Biochemist: Which surface does this 68-residue minibinder cover on its target, the folate-binding protein YgfZ from Alphaproteobacteria?

The target is: MIEIHKNRAIITLSGPERQSLLQGIITNNIDRLNHEPAIYSALLTPQGKFLYDFILSERDNSIYMDCEAQFQPALLQRLMMYRLRRDVEILDRNEQYTIITSSQPLDEYGFSFSDPRYPDLGYRAIVENMPEGSNDKPYHMRRISLGIPEGTHDFIMDKSTILEGHFEALNGVDFKKGCYVGQEVTARMKYRGKVKKQMFPVTLSGSAPEFGSFIMDKNGNKIGDLRSRCDKNAIALFNVEKMEFGKEYSCCDIKVTPFMPAFLKEKRHE

The starting binder is: MTKEEKKIIKEIDEEFDKLFNIVYALDNAVKEAFKGSKDEEEFLKYEAEVQLIQRALYKRKQELLKEV

Predicted structure:
């Protein structure tokens, strides 16, 4: 029922200038934390390439940044360098907090919220005491089956763009906010029609090939590559002009069939 | 928006595209200079300066667009 995330970490940002610091460097609008319990966002290179994604929440005058543990030291160091003269305390809190998830509400376990990306991902909580639960595999099975990209499971640092991973539909980017790092390139891609590749969920006919394996059409032309995988579900990056939903492609002799994820279908019906 | 206003906005966009491309060239030069280096702190100092320049250019572009 409860999934424990030993591969997530927490950075806290405290002090009067915490929001102004983040507003200039993240893809989403930090002002949303005044009205929403949590937001999804990312930090990009100046050239608009993906580096880190994270979920931000705020309580007791501190912003909690839920990020990939593997890259938390590098992310922390970059935030420290971007702080400059701002009155913000930035601390590693991984020893104090654990991230848990569930398909059911987590109100009894502490500071909790619905996942800001998509309701069917369920609930998240930041807890001081680790409860009993499973590892995070059931969460990733749910995420991948929904087609929701996440961190370096699906994005390649300094190469991927957030639009390839549907940041707009997943509430991770605000195109109407002020300045942030990498904004100009990201805006050019959206408004000049340059989003050529997008990630979609796929079903597999057998054991999942390795991350990065090429997806081929019947003529042997590469149309995409495999990203995160769990059992017979995966996420793959496709050239959108060359792919069709429901059509069978191949990856290392495994049949690969992309389908339209629910979070995009609901956008179309609305 | 008038055709004249659209023309001025396009000219501002084109001039700032050139300036942003200089920032991208600077970022590439920083990345190349630190390729294979283990000095992450020094690399990030330069990346922080690139970020400041990029944000300053964006602010200036928005100021000019407001005057149109």
């Amino acid at each position: 029922m409860i999934e424990i995330h030993k591969n997530r970490a927490i950075i806290t940002l405290s002090g009067p200038e915490r929001q102004s610091l983040l507003q200039g460097i993240i893809t989403n609008n930090i002002d949303r934390l005044n009205h929403e319990p949590a937001i999804y966002s990312a930090l990009l290179t100046p050239q608009g390439k993906f580096l880190y994604d994270f979920i931000l929440s705020e309580r007791d005058n501190s912003i909690y940044m839920d990020c990939e543990a593997q890259f938390q030291p590098a992310l922390l160091q970059r935030l420290m360098m971007y702080r400059l003269r701002r009155d913000v305390e930035i601390l590693d809190r991984n020893e104090q907090y654990t991230i848990i998830t569930s398909s059911q509400p987590l109100d009894e376990y502490g500071f909790s919220f619905s996942d800001p990306r998509y309701p069917d991902l369920g609930y998240r909580a930041i807890v001081e005491n680790m409860p009993e639960g499973s590892n995070d595999k059931p969460y990733h099975m749910r995420r991948i089956s929904l087609g929701i990209p996440e961190g370096t499971h699906d994005f390649i640092m300094d190469k991927s763009t957030i639009l390839e991973g549907h940041f707009e539909a997943l509430n991770g980017v605000d195109f109407k906010k002020g300045c942030y790092v990498g904004q100009e390139v990201t805006a050019r891609m959206k408004y000049r029609g340059k989003v050529k590749k997008q990630m979609f969920p796929v079903t597999l006919s057998g054991s999942a090939p390795e991350f990065g394996s090429f997806i081929m059409d019947k003529n042997g032309n590469k149309i995409g590559d495999l990203r995160s995988r769990c059992d017979k579900n995966a996420i793959a990056l496709f050239n959108v002009e060359k792919m069709e939903f429901g059509k069978e492609y191949s990856c290392c002799d495994i049949k690969v069939t992309p389908f339209m994820p629910a979070f995009l279908k609901e956008k179309r019906h609305e | 928006m008038t055709k004249e206003e659209k023309k001025i906005i396009k000219e501002i966009d084109e001039e700032f595209d050139k300036l942003f491309n200089i920032v991208y060239a600077l970022d590439n030069a920083v990345k190349e200079a630190f390729k294979g280096s283990k000095d992450e702190e020094e690399f990030l100092k330069y990346e922080a300066e690139v970020q400041l320049i990029q944000r300053a250019l964006y602010k200036r572009k928005q100021e000019l667009l407001k005057e149109v």

Structural biologist: Two binder helices lie across the target's P46–Q47 loop. The first also reaches target D158 and the helical stretch from E184 to R192, while the second covers the helix bearing R78, M81 and Y82 and the loop from C179 to G182. All structures and binding outcomes here are computed predictions, not measurements. Each variant is compared with the template, the best design so far.

Biochemist: Would the binder mutation F20→S be a gain or a loss for binding?

Structural biologist: A large predicted loss. In the template, F20 on the first helix rests against target E184, and with serine the binder has no reliable placement. Serine is probably too small and polar to replace the ring's broad packing surface.

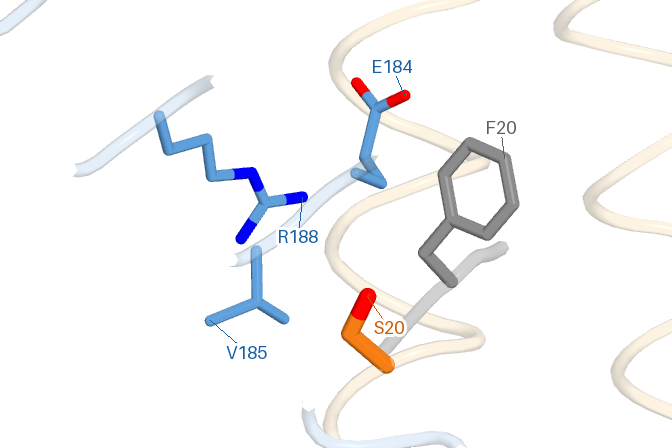
F20→S laid onto the template's pose, with the old side chain gray, the new one orange, and target E184, V185 and R188 blue. Only one of the repeated predictions is pictured each time, with dashes for its possible hydrogen bonds; the text goes by what most predictions agree on, which may be fewer bonds.

Biochemist: Would Q51→E hurt the binder's grip?

Structural biologist: Yes, it is expected to weaken binding greatly. Q51, on the second helix, lies against target Y82 and V181, and the variant finds no convincing fit. Glutamate has nearly the same shape, so the likely cost is pulling a charge out of water and setting it beside those hydrophobic groups.

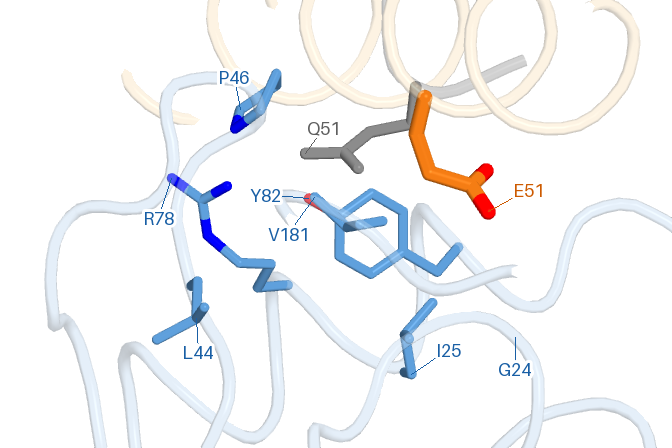
Q51→E among target residues including P46, Y82 and V181.

Biochemist: Is binding enhanced by E47→F?

Structural biologist: No, predicted binding is sharply diminished. The binder's E47 forms a salt bridge from the second helix to target R78. Phenylalanine offers bulk but no negative charge, which may be why the binder's position becomes uncertain.

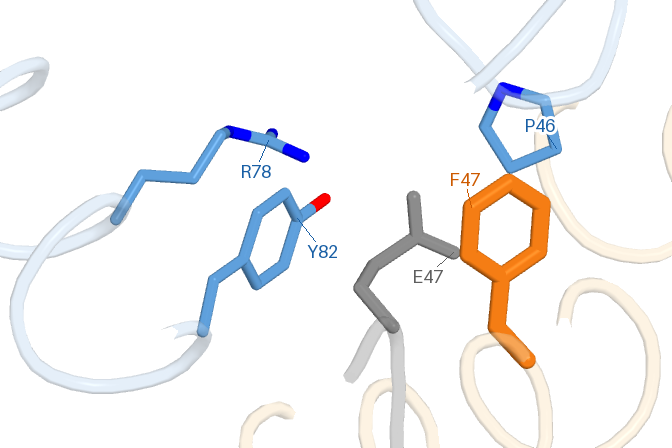
E47→F on the template's pose, near target P46, R78 and Y82.

Biochemist: Is the K31→L version a better binder than the template?

Structural biologist: No, it is modelled as a far poorer one. K31 on the first helix pairs with D158 in a target loop. Leucine keeps a hydrocarbon chain but drops the charge, and no dependable complex emerges, suggesting that this salt bridge helps locate the helix.

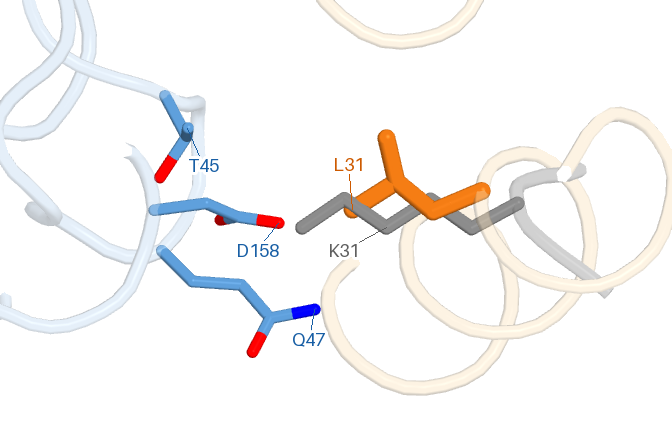
K31→L on the template's pose, with target T45, Q47 and D158.

Biochemist: Is L44→Y an upgrade?

Structural biologist: No, a steep downgrade in predicted binding. The binder's L44, on the second helix, nestles against Q77, R78 and M81 of a target helix. Tyrosine leaves the docking unresolved, perhaps because its long, rigid ring fits poorly where leucine sits.

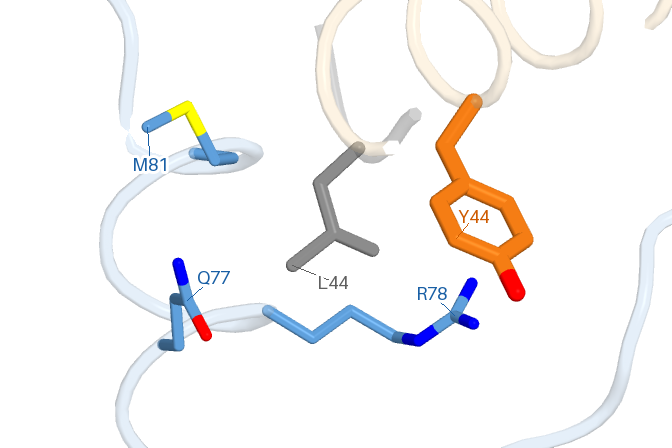
L44→Y on the template's pose, beside target Q77, R78 and M81.

Biochemist: Does N28→L show enhanced affinity over the template?

Structural biologist: No, computed affinity is much diminished. N28 on the first helix hydrogen-bonds to target Q47. Leucine is similar in size but cannot make that bond, so the variant's lack of a clear binding position points to a need for a polar partner here.

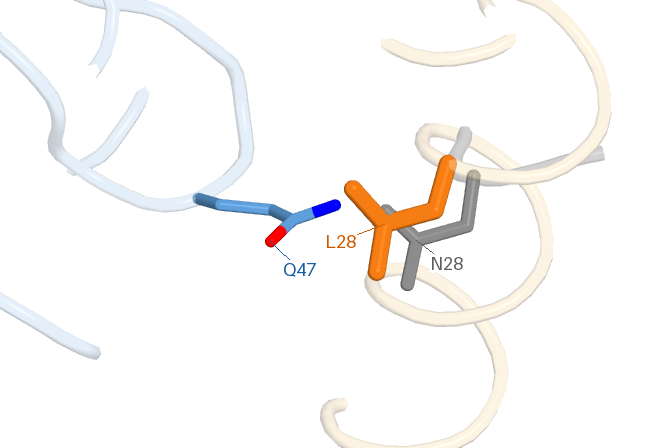
N28→L on the template's pose, next to target Q47.

Biochemist: Back at binder position 44, would L44→Q be a gain or a loss?

Structural biologist: A predicted loss, though milder than with tyrosine. Leucine's packing on target Q77, R78 and M81 gives way to an uncertain arrangement. Glutamine's flexible chain may mimic some of that packing, but its amide is probably a poor substitute for a nonpolar tip.

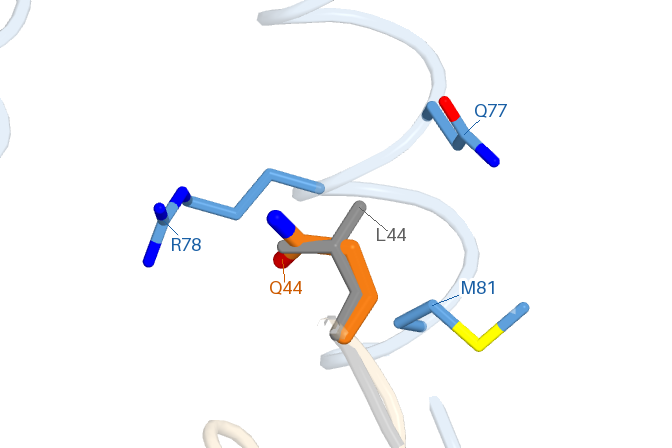
L44→Q on the template's pose, with target Q77, R78 and M81.

Biochemist: Would L44→N hurt the grip?

Structural biologist: Yes, it should weaken binding severely, according to the prediction. The binder again has no settled position. Asparagine is polar like glutamine but shorter, so it plausibly covers even less of target M81 and the hydrocarbon portions of Q77 and R78.

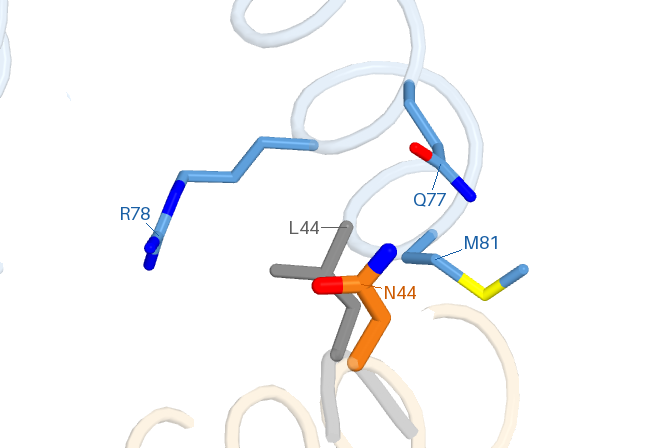
L44→N on the template's pose, facing target Q77, R78 and M81.

Biochemist: Is binding enhanced by E47→I?

Structural biologist: No, modelled binding falls a long way. The salt bridge to target R78 is no longer possible, and the binder cannot be placed with confidence. An aromatic and a branched side chain fare alike, which suggests that the missing carboxylate matters more than the replacement's shape.

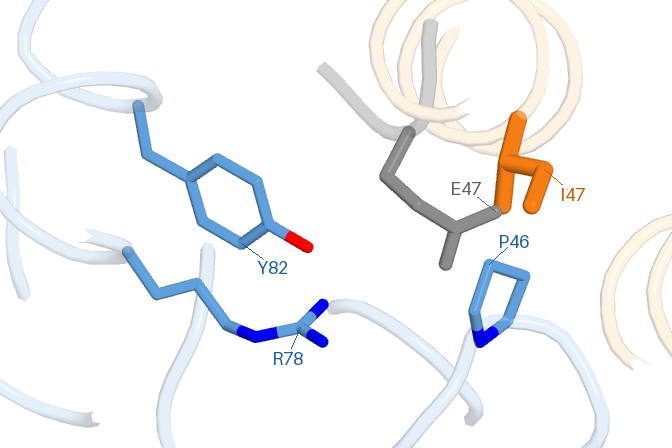
E47→I on the template's pose, with target P46, R78 and Y82.

Biochemist: Does Y24→V make a better binder?

Structural biologist: No, a much poorer one is predicted. Y24 on the first helix packs against target Q47 and V185, and its backbone hydrogen-bonds to Q47. Valine is probably too short to span those separate parts of the target, and the variant has no trustworthy docking.

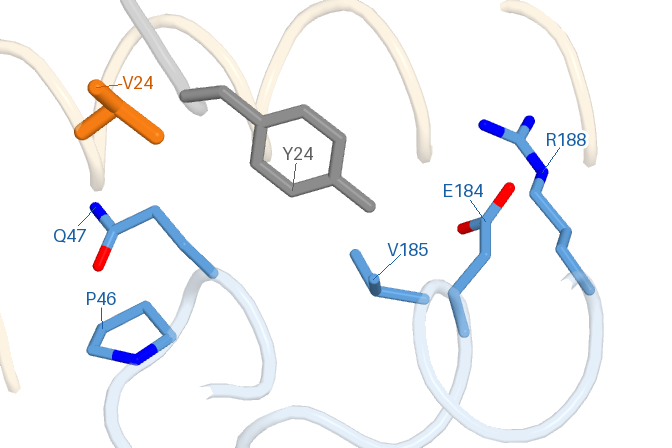
Y24→V near target residues including Q47, E184 and V185.

Biochemist: Is V50→I an upgrade over the template?

Structural biologist: Yes, a predicted upgrade. Both side chains reach from the second helix to target P46, and isoleucine's extra carbon may fit the proline ring more snugly. Elsewhere, binder N21 and the backbone of binder D17 gain hydrogen bonds to target R188, and binder K45 meets target M81. The template now carries V50→I.

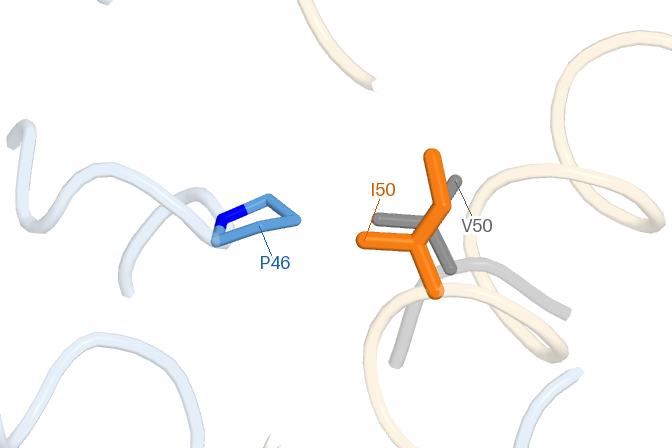
V50→I beside target P46.

Biochemist: Does E40→Y show enhanced affinity over that template?

Structural biologist: No, expected affinity is greatly diminished. E40 on the second helix only grazes target Q77, yet tyrosine leaves the binder's placement in doubt. So faint a contact does not explain the loss.

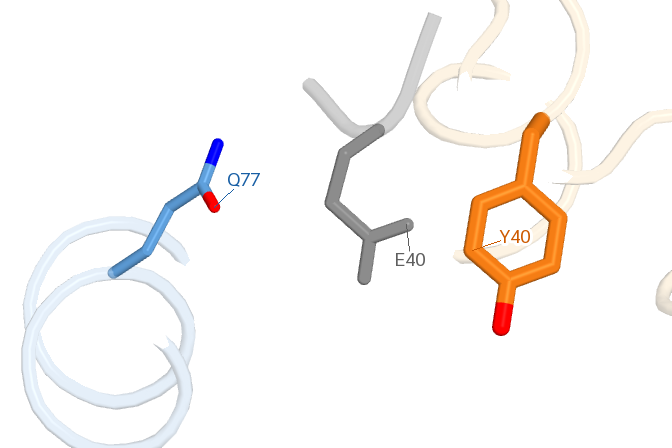
E40→Y on the template's pose, near target Q77.

Biochemist: Would K38→D be a gain or a loss?

Structural biologist: Neither, as predicted binding is about the same. Position 38 lies in the loop between the binder's helices, where neither residue keeps a lasting contact with the target. That presumably makes the charge reversal tolerable. The template keeps K38.

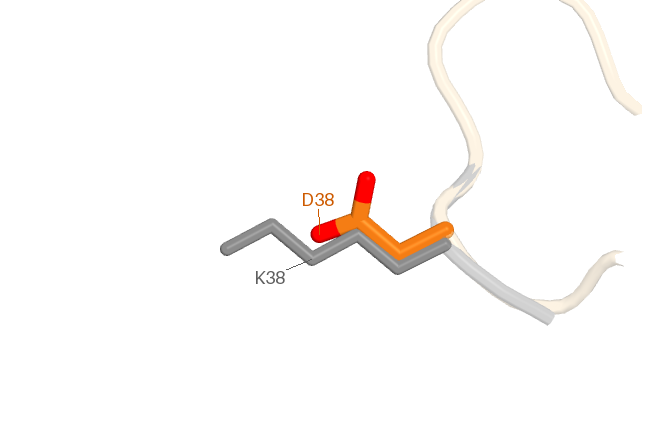
K38→D, with no target residue close enough to be drawn.

Biochemist: Would Q51→G hurt the binder's grip?

Structural biologist: No, it is predicted to improve it greatly. Where glutamine presses on target Y82 and V181, glycine only brushes them and P46. Binder L52 now packs against target Y82, binder R55 hydrogen-bonds to the backbone of target G24, and binder Y24 bonds to target E184. Meanwhile, binder D17 loses its salt bridge, packing and backbone hydrogen bond with target R188.

Glycine usually costs a helix some stability, so I infer that removing the side chain lets its neighbours settle onto the target well enough to outweigh that cost. Q51→G joins the template.

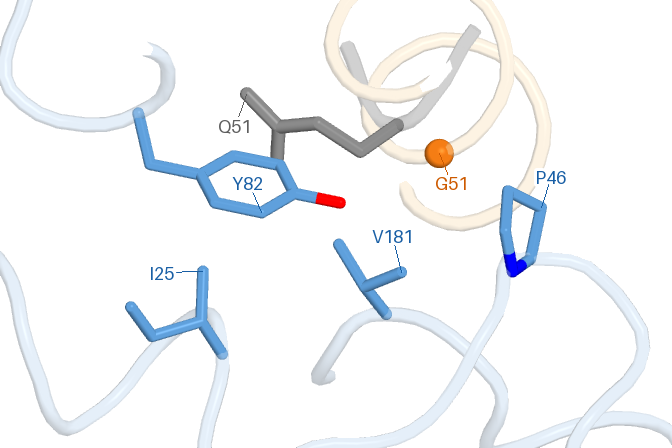
Q51→G with target I25, P46, Y82 and V181.

Biochemist: Is binding enhanced by I50→K?

Structural biologist: No, it is heavily diminished in the prediction. The binder's I50 covers target P46, while the lysine variant has no well-defined fit. A proline ring offers nothing to balance a charge, which probably explains why both valine and isoleucine suit it better.

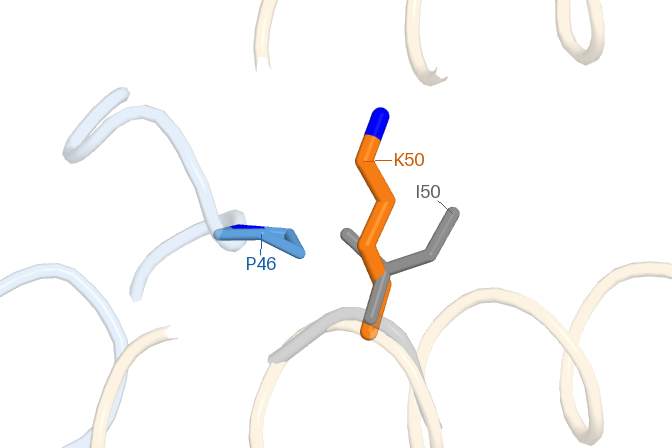
I50→K on the template's pose, beside target P46.

Biochemist: Is the Q54→E version a better binder than the template?

Structural biologist: Yes, it is computed to be the better binder. Q54 on the second helix lies against target G182 and hydrogen-bonds to its backbone. Glutamate keeps those contacts and extends the bonding to the backbone of Q183 and E184. A target helix begins there, and the exposed amides at the start of a helix generally suit a negative charge.

That may contribute, but other contacts shift too. Binder D17 and K61 gain salt bridges with target R188 and E184 respectively, binder D27 packs against target Q47, and binder Y24 loses its bond to target E184. Q54→E is carried forward.

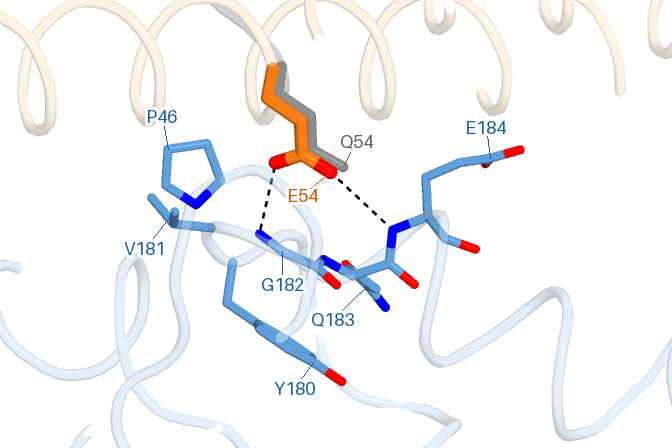
Q54→E near target P46 and the stretch from Y180 to E184.

Biochemist: Is E54→Y an upgrade?

Structural biologist: No, a major predicted downgrade. Glutamate's bonds to the target backbone from G182 to E184 give way to a complex too uncertain to interpret. The tyrosine ring is probably too bulky for a site so close to the target's main chain.

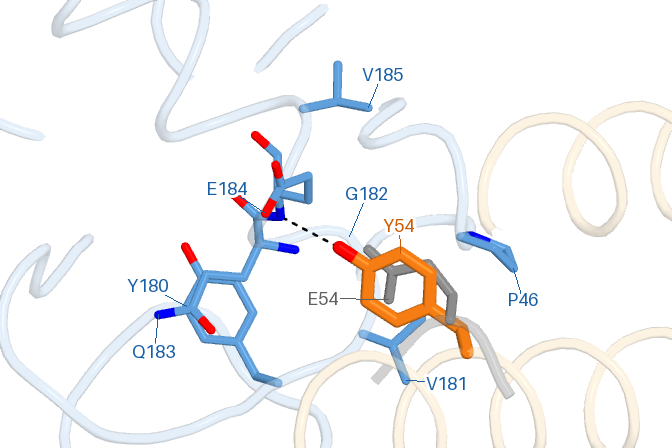
E54→Y near target P46 and the stretch from Y180 to V185.

Biochemist: Does E54→T show enhanced affinity over the template?

Structural biologist: No, predicted affinity is comparable. Threonine gives up glutamate's backbone bonds and only skims target P46 and G182. Binder Y24 regains its bond to target E184, and binder E47 packs against target P46. Against that, binder D17 loses its salt bridge with target R188, and binder D27 and R55 lose their packing on target Q47 and V181 respectively.

The backbone bonds therefore seem dispensable, perhaps because a small residue allows compensating adjustments. The template keeps E54.

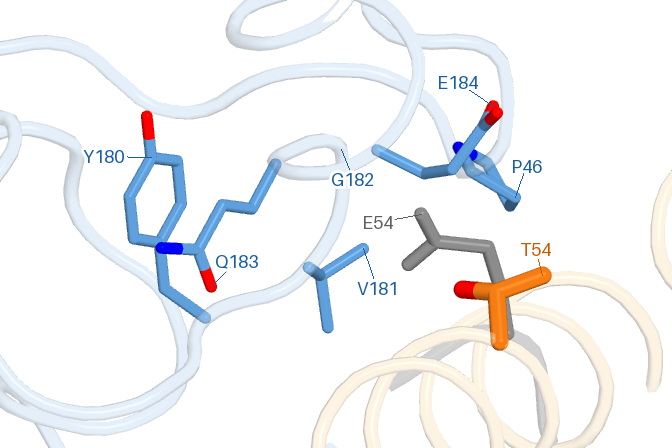
E54→T with target residues including P46, G182, Q183 and E184.

Biochemist: Which design is best overall?

Structural biologist: The one carrying V50→I/Q51→G/Q54→E, which has a confidently modelled interface and is predicted to bind far better than the starting design.

Its sequence is: MTKEEKKIIKEIDEEFDKLFNIVYALDNAVKEAFKGSKDEEEFLKYEAEIGLIERALYKRKQELLKEV

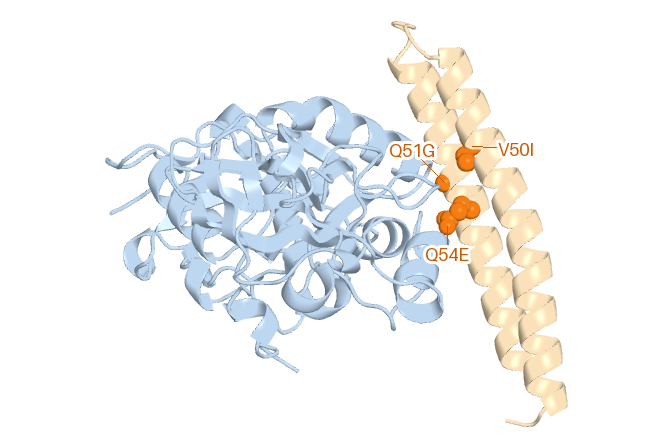
The whole final complex, target pale blue and binder pale orange, with the side chains changed by V50→I/Q51→G/Q54→E as orange spheres.

Biochemist: What does this target want from a binder?

Structural biologist: On the binder's first helix, the predictions favor large aromatic residues at 20 and 24 against target E184, Q47 and V185, a hydrogen-bonding side chain at 28 for target Q47, and a positive charge at 31 for target D158. Each preference rests on a single replacement.

On the second helix, they favor leucine at 44 against the target's Q77–R78 surface, a negative charge at 47 for target R78, and a nonpolar residue at 50 for target P46, with isoleucine ahead of valine. Glycine at 51 gives the largest predicted gain, apparently by leaving room beside target Y82 and V181. At 54, facing target G182, glutamate and threonine serve about equally well.

The predictions argue against trading the polar partners at 28, 31 and 47 for hydrophobic residues, shrinking the aromatics, or putting an amide at 44, lysine at 50 or glutamate at 51. Tyrosine fares badly at 40, 44 and 54, so this surface appears to reward a close, chemically matched fit more than added bulk.